The binder covers a patch of an ArsR family transcriptional regulator from bacteria. On one side, the target offers helices bearing small residues and a few charges. On the other, it offers nonpolar strand residues and a loop carrying arginine and proline.

Target sequence: MTRTQTVTGDSGAGTPVPDPQEDDKLARLAKALGHPARIRIIRTLLRRRTCIGCDIVEEIGLAASTTSEHLRILKEAGLIIGEIARPRVCYSLDPTAAKPLMDFLRGIEAGNPPRLPE

Starting binder sequence: SRRLRRLRREYRRLVDEAERQIDEAIAEAERSGNEGALREARDVEMDFYEQLGMFMYGQARLEEEEDREESLRDFIGFARRTLRRLRRVRAQ

Modelled complex:
């Protein structure tokens, strides 16, 4: 059974070219993930499943200033949320932030011609 | 050391002042409905507490007093820059 990925007959529906604002959003998400330290931050947050504070510095093994810059990049992309719990900040993942990028990548995967019949 | 005690007093003063001015900047921006100023004040708040948390963590972990003193000086510089940033935000 094959799920249909084709554009229906509706005008504008399923247009293959995203608008420029969507392209910029996708690029920002991809750039934010494009560093091993930021991947490690994401994996740490996934594993911990809680809002975590400064001990993320220890988990990453980088200087605090370098870690802060990576956290800023992830926050600006919307992938993580900082919550102020004075006198510090704790961090957690936004579980929906990567959806546009996931949908884009699924579109790439689905672009292969389907094999007959599946 | 007298120098270290002086630095610690300056640190406490700067943290207290930064917290006060952050609160005032947010309250002023909310009262005036200035969304740009509110966003900037919230960004300052986030940046300040992020760096304060990292600094405090480092003070607990750095083993050499020379490294702790250097980190304290660096944070004092950051806190002074934070106060300059807040003056600009509040001038909007």
């Amino acid at each position: 059974m094959t799920r249909t990925q084709t554009v229906t007959g509706d005008s504008g529906a399923g247009t293959p070219v995203p608008d420029p604002q969507e392209d910029d959003k996708l690029a920002r998400l991809a750039k934010a993930l494009g560093h091993p330290a930021r991947i490690r931050i994401i994996r740490t947050l996934l594993r911990r499943r809680t809002c975590i504070g400064c001990d993320i510095v220890e988990e990453i093994g980088l200087a605090a200033s370098t870690t802060s810059e990576h956290l800023r990049i992830l926050k600006e992309a919307g992938l993580i949320i900082g919550e102020i719990a004075r006198p510090r900040v704790c961090y957690s993942l936004d579980p929906t932030a990567a959806k546009p990028l996931m949908d884009f990548l699924r579109g790439i995967e689905a672009g292969n011609p389907p094999r007959l019949p599946e | 050391s007298r120098r270290l005690r002086r630095l610690r007093r300056e640190y406490r003063r700067l943290v207290d002042e930064a917290e006060r001015q952050i609160d005032e900047a947010i309250a002023e921006a909310e009262r005036s409905g200035n969304e740009g100023a509110l966003r900037e004040a919230r960004d300052v708040e986030m940046d300040f507490y992020e760096q304060l948390g990292m600094f405090m963590y480092g003070q607990a972990r750095l083993e050499e007093e020379e490294d702790r003193e250097e980190s304290l000086r660096d944070f004092i510089g950051f806190a002074r820059r934070t106060l300059r940033r807040l003056r600009r935000v509040r001038a909007q």

The binder has 92 residues and initially meets the target almost entirely through its second helix. Every structure and every effect on binding described here comes from computation, not measurement. Each variant is made from, and compared with, the best design so far, called the working design.

## Variant 1

Problem: Would M to L at position 46, with M to L at position 54, damage the interface?

Solution: Yes, binding is predicted to suffer. In the binder's second helix, L46 touches target G82, I84 and V89 just as methionine does, while L54 keeps target A64 and trades V57 for S68. Binder Y49 and L52, however, lose their packing against target R88 and P87, respectively. Branched leucine may seat the helix differently, though the pair cannot show which position is responsible. The starting binder remains the working design.

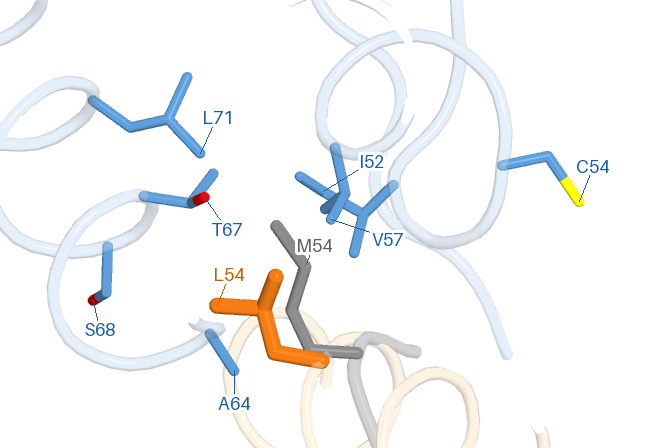
M to L at position 54 near target V57, A64 and S68, with the old side chain gray, the new one orange and target residues blue. These views use one predicted model apiece and draw its polar contacts as dashes; some don't hold up in repeat predictions, and the text doesn't count them.

## Variant 2

Problem: Does D to E at position 23, with Y to V at position 49, weaken the interaction?

Solution: Yes, the predicted interaction weakens greatly, and no reliable bound structure emerges. In the working design, D23 on the first helix forms a salt bridge with target R86. Binder Y49 lies against target I84, R86, P87 and R88 and hydrogen-bonds to R86. Valine has neither the ring nor the hydroxyl, a plausible cause, although the longer acid may also matter. Neither substitution is kept.

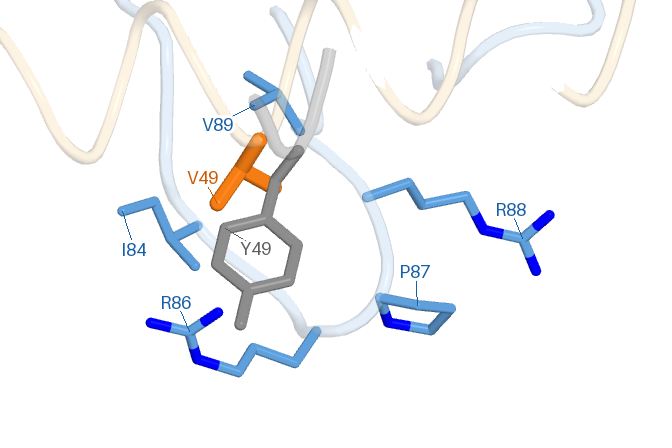
Y to V at position 49, with target I84, R86, P87 and R88.

## Variant 3

Problem: Can D to E at position 23, with S to D at position 71, be regarded as beneficial?

Solution: No, the pair is predicted to be highly detrimental and is dropped. Binder S71, on the third helix, has no lasting target contact to lose. Glutamate at 23 keeps its charge but adds a carbon, which might misalign the salt bridge to target R86. The complex is too uncertain to show this, and the new charge at 71 could also be responsible.

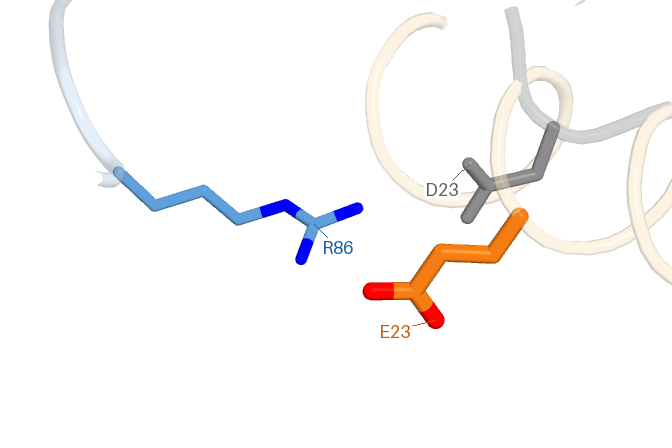
D to E at position 23, with target R86.

## Variant 4

Problem: Can you tell whether D to M at position 23, with Y to R at position 57, harms the interface?

Solution: Yes, predicted binding suffers badly, and the binder has no dependable placement. Methionine cannot form a salt bridge with target R86. Arginine replaces a ring that rests on target C54 and E58 and hydrogen-bonds to E58. It might seem a natural partner for that glutamate, but any benefit is invisible in this pair. The working design stays.

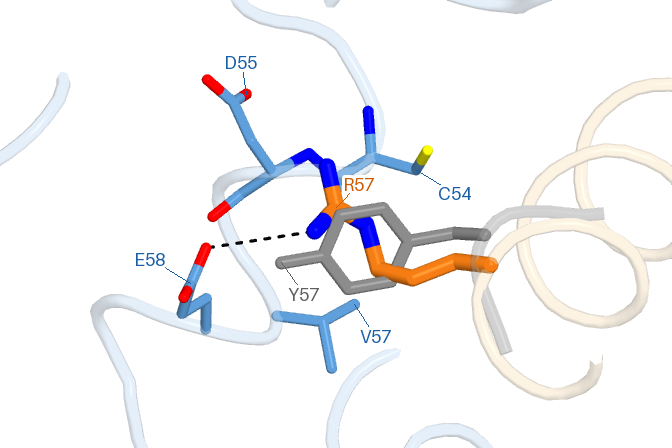
Y to R at position 57, with target C54, D55, V57 and E58.

## Variant 5

Problem: Do E to I at position 45, E to D at position 50 and R to Q at position 61 loosen the interaction?

Solution: Yes, the modelled interaction is far weaker, with no trustworthy arrangement. Each original residue makes a salt bridge: binder E45 to target R86, binder E50 to target K75, and binder R61 to target E58. Two substitutions remove a charge and the other shortens its reach, so lost charge pairing is a reasonable inference. All three are discarded.

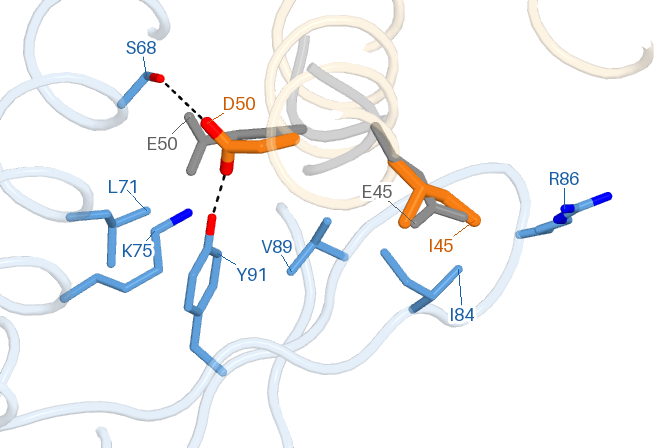
E to D at position 50 and E to I at position 45, with target K75, I84, R86 and Y91.

## Variant 6

Problem: Are E to Q at position 50, L to A at position 52 and M to F at position 56 good for engagement of the target?

Solution: No, they are predicted to be very damaging and are set aside. Glutamine could still hydrogen-bond to target Y91, but lacks the charge to pair with K75. Binder L52 and M56 both rest on target P87, and shrinking one while stiffening the other may spoil that fit. Without a credible complex, these explanations cannot be separated.

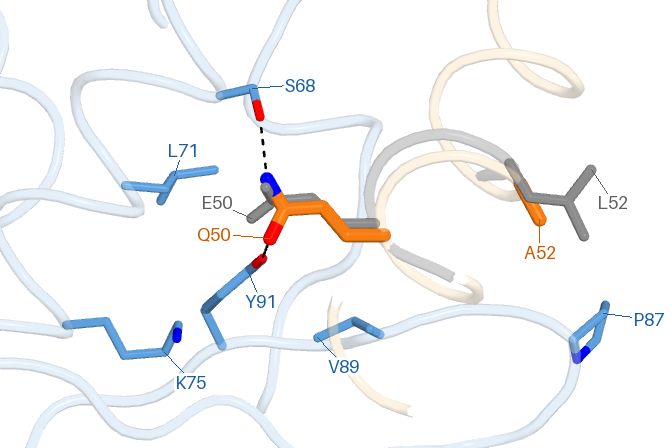
E to Q at position 50 and L to A at position 52, with target K75, P87 and Y91.

## Variant 7

Problem: Would Y to A at position 57 damage the interface?

Solution: No, it is predicted to benefit binding. Alanine still touches target C54 but gives up the packing and hydrogen bond with target E58. Meanwhile, binder E50 gains a hydrogen bond to target S68. Removing the bulky ring may let the helix settle more closely, so a residue with good contacts can still be costly. This variant becomes the working design.

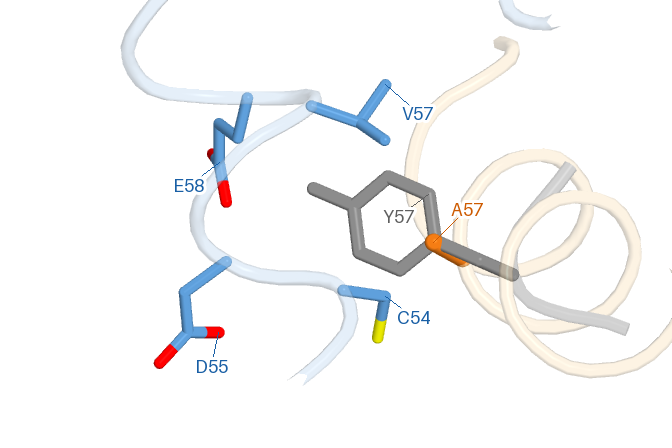
Y to A at position 57, with target C54, V57 and E58.

## Variant 8

Problem: Do E to D at position 40, Q to R at position 51 and M to L at position 54 weaken the interaction?

Solution: No, the computed interaction tightens. Binder position 40 makes no consistent contact with either acid. Binder R51 lies against target A64 and S65, replacing glutamine's hydrogen bond to S68. Binder L54 retains target A64, T67 and S68 and releases V57. Arginine's long chain and leucine's compact shape may suit this surface of small residues, but none of the three can be credited alone. All enter the working design.

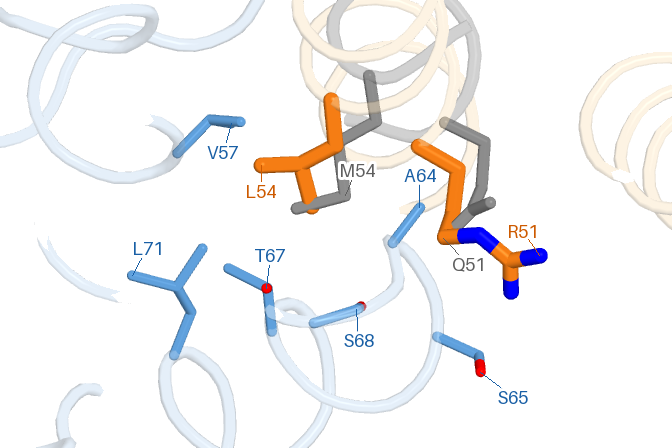
M to L at position 54 and Q to R at position 51, with target A64, S65, T67 and S68.

## Variant 9

Problem: Can G to L at position 58 be regarded as beneficial?

Solution: No, it is predicted to be inconsequential. Like glycine, leucine only grazes target V57, although binder L54 gains contact with target I52. There seems to be room for a nonpolar side chain here, but little for it to grip. The working design keeps glycine.

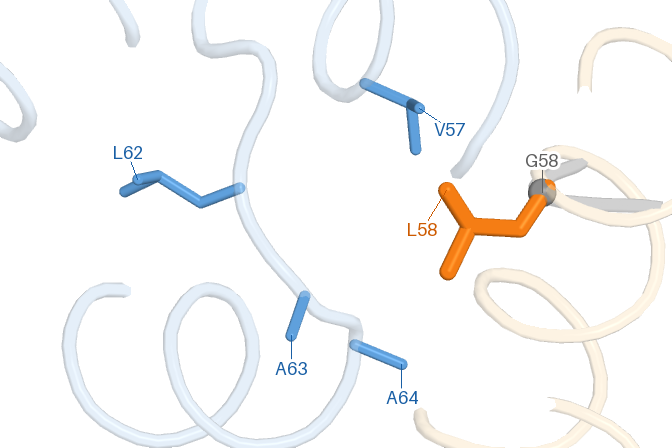
G to L at position 58, with target V57, L62, A63 and A64.

## Variant 10

Problem: Would E to Y at position 50, F to M at position 55 and R to A at position 61 hurt the interface?

Solution: Yes, predicted binding falls sharply, and no convincing complex forms. In the working design, E50 hydrogen-bonds to target S68 and Y91, pairs with K75, and packs against L71 and V89. A large neutral ring is unlikely to reproduce this network. Alanine also removes the side chain that covers target V57 and E58, while binder F55 has no persistent target contact. None is carried forward.

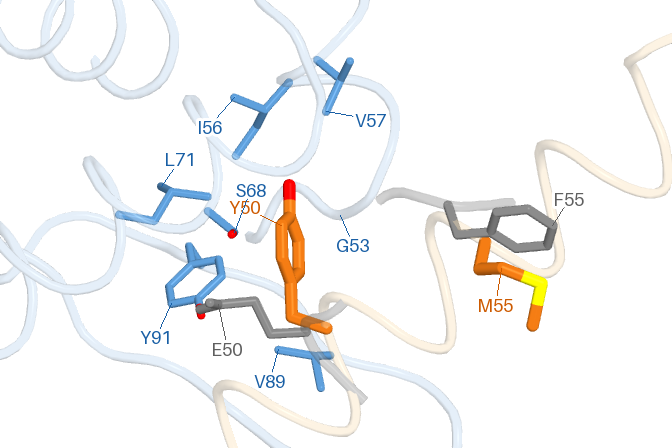
E to Y at position 50 and F to M at position 55, with target S68, L71, V89 and Y91.

## Variant 11

Problem: Do Y to I at position 49, R to H at position 51 and L to T at position 54 weaken the interaction?

Solution: Yes, the expected weakening is severe, leaving the binder's placement uncertain. Isoleucine cannot supply tyrosine's hydrogen bond to target R86 or its flat face against the loop. Histidine and threonine offer shorter side chains to the target helix around A64. Packing may be lost on both sides of the site, and the working design stands.

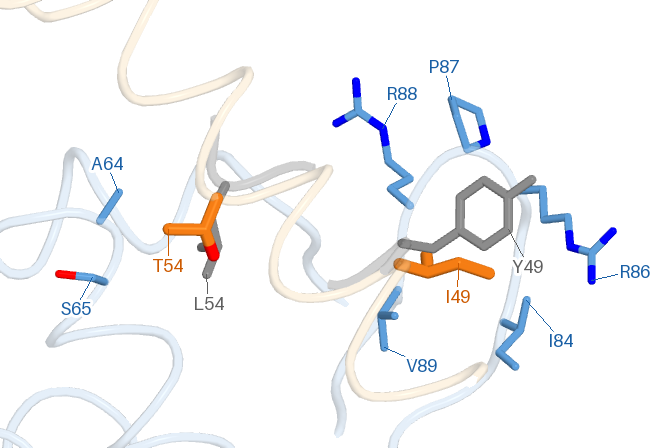
Y to I at position 49 and L to T at position 54, with target A64, I84, R86 and P87.

## Variant 12

Problem: Is M to L at position 46, on its own, beneficial for engagement?

Solution: No, it is predicted to be strongly detrimental. Leucine again touches target G82, I84 and V89, but binder Y49 loses target I84 and R88, and binder L52 loses target P87. This echoes variant 1, now with the substitution isolated. Leucine's shape probably fits the strands in a way that displaces its neighbors from the loop. Methionine stays.

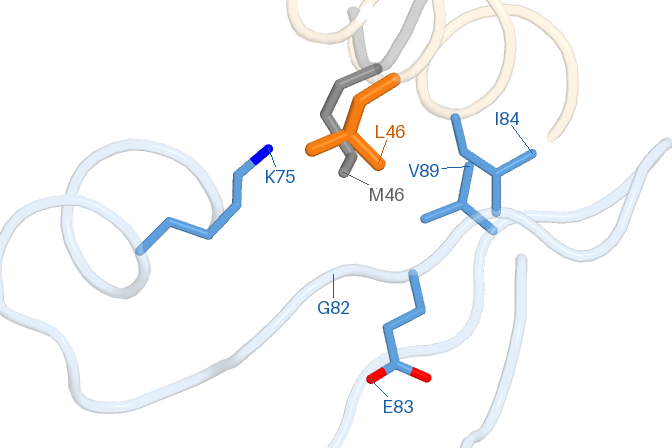
M to L at position 46, with target G82, I84 and V89.

## Variant 13

Problem: Would A to D at position 57, with S to E at position 71, damage the interface?

Solution: No, the prediction is that binding benefits. Alanine touches target C54 and V57, whereas binder D57 packs against target G53 and C54, hydrogen-bonds to the C54 backbone and forms a salt bridge with R88. Binder E71 brings the third helix into contact, touching target A63 and hydrogen-bonding to the A64 backbone. Elsewhere, binder R51 gains target S68 and binder M56 gains target R88, while binder L52 leaves target P87. Both acids find polar partners, so either may drive the gain. This becomes the working design.

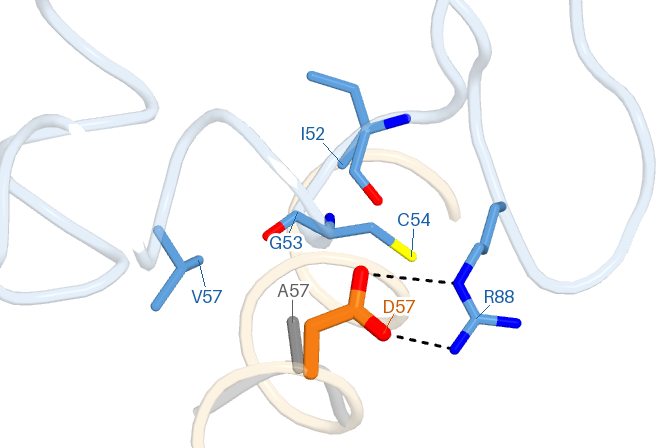
A to D at position 57, with target G53, C54, V57 and R88.

## Variant 14

Problem: Does I to V at position 22 weaken the interaction?

Solution: No, the modelled interaction is essentially unaffected. Both side chains, on the binder's first helix, merely brush target R86, so one carbon fewer probably matters little. Binder R61 loses its packing against target V57 without apparent cost. The working design retains isoleucine.

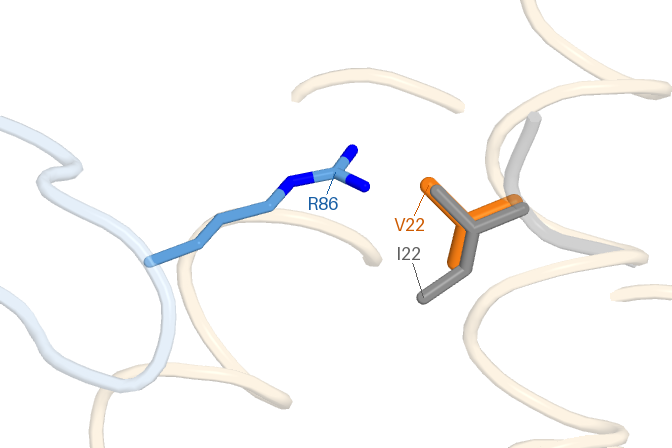
I to V at position 22, with target R86.

## Variant 15

Problem: Can M to F at position 46, D to A at position 57 and G to L at position 58 be considered beneficial?

Solution: No, together they make little predicted difference. Binder F46 keeps target I84 and V89 and adds K75, G82 and Y91, while binder L58 packs against target V57, A63 and A64. Binder A57 touches only target V57, giving up aspartate's hydrogen bond and salt bridge, and binder M56 loses target R88. Extra packing may offset the lost polar contacts. The working design is unchanged.

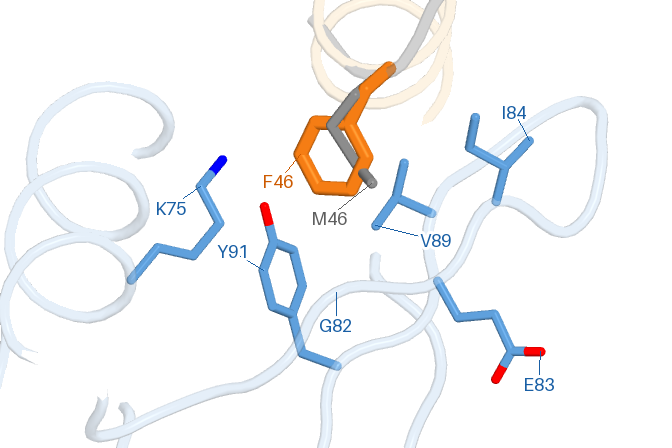
M to F at position 46, with target K75, G82, I84, V89 and Y91.

## Variant 16

Problem: Would L to M at position 54, with D to Y at position 57, damage the interface?

Solution: Yes, predicted binding suffers greatly. Binder M54 gains target V57 but loses S68 and L71. Binder Y57 touches target C54 and D55 and hydrogen-bonds to E58, giving up the backbone hydrogen bond and the salt bridge to target R88. Binder M56 also loses R88, and binder R61 trades packing on target V57 for a salt bridge with E58. Variant 7 suggests that the ring is at least partly responsible. Neither substitution is kept.

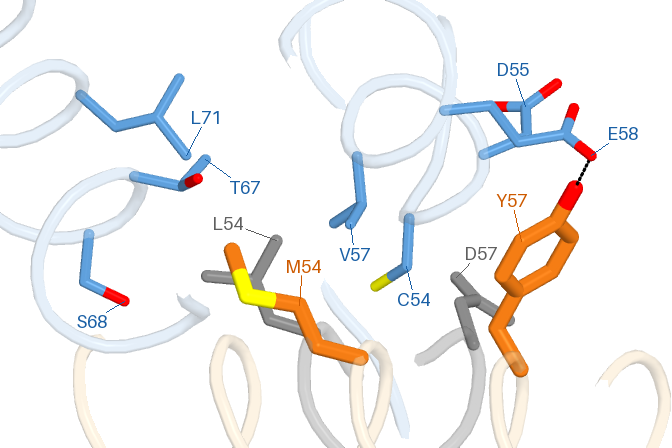
L to M at position 54 and D to Y at position 57, with target C54, E58, S68 and L71.

## What this target wants

Variant 13 is the best design overall. It carries D40, R51, L54, D57 and E71, has a confidently modelled interface, and is predicted to bind far better than the starting binder.

Final binder sequence: SRRLRRLRREYRRLVDEAERQIDEAIAEAERSGNEGALRDARDVEMDFYERLGLFMDGQARLEEEEDREEELRDFIGFARRTLRRLRRVRAQ

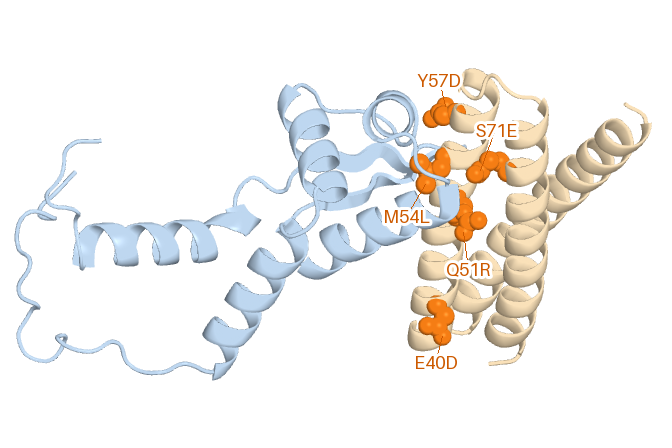
The whole final complex, with the target pale blue, the binder pale orange and side chains that differ from the start as orange spheres.

The predictions favor a second helix that spans the target's strands, loop and helices. The clearest evidence concerns binder positions 46 and 57. At 46, they favor methionine against target I84 and V89, tolerate phenylalanine in one combination, and disfavor leucine. At 57, they favor a small side chain over tyrosine, with aspartate able to reach target R88 and the C54 backbone.

Evidence elsewhere comes from combined substitutions and is less certain. The predictions favor keeping binder Y49 and M56 against the loop, acidic D23 and E45 beside target R86, and E50 among target S68, K75 and Y91. Along the target's helices, the favored design uses binder R51, L54 and R61 for packing and E71 for a backbone hydrogen bond. Lone substitutions at binder positions 22 and 58 offer little. The changes to avoid, on these predictions, are swapping the ring at 49 for a branched aliphatic side chain and neutralizing or resizing the acids at 23 and 50.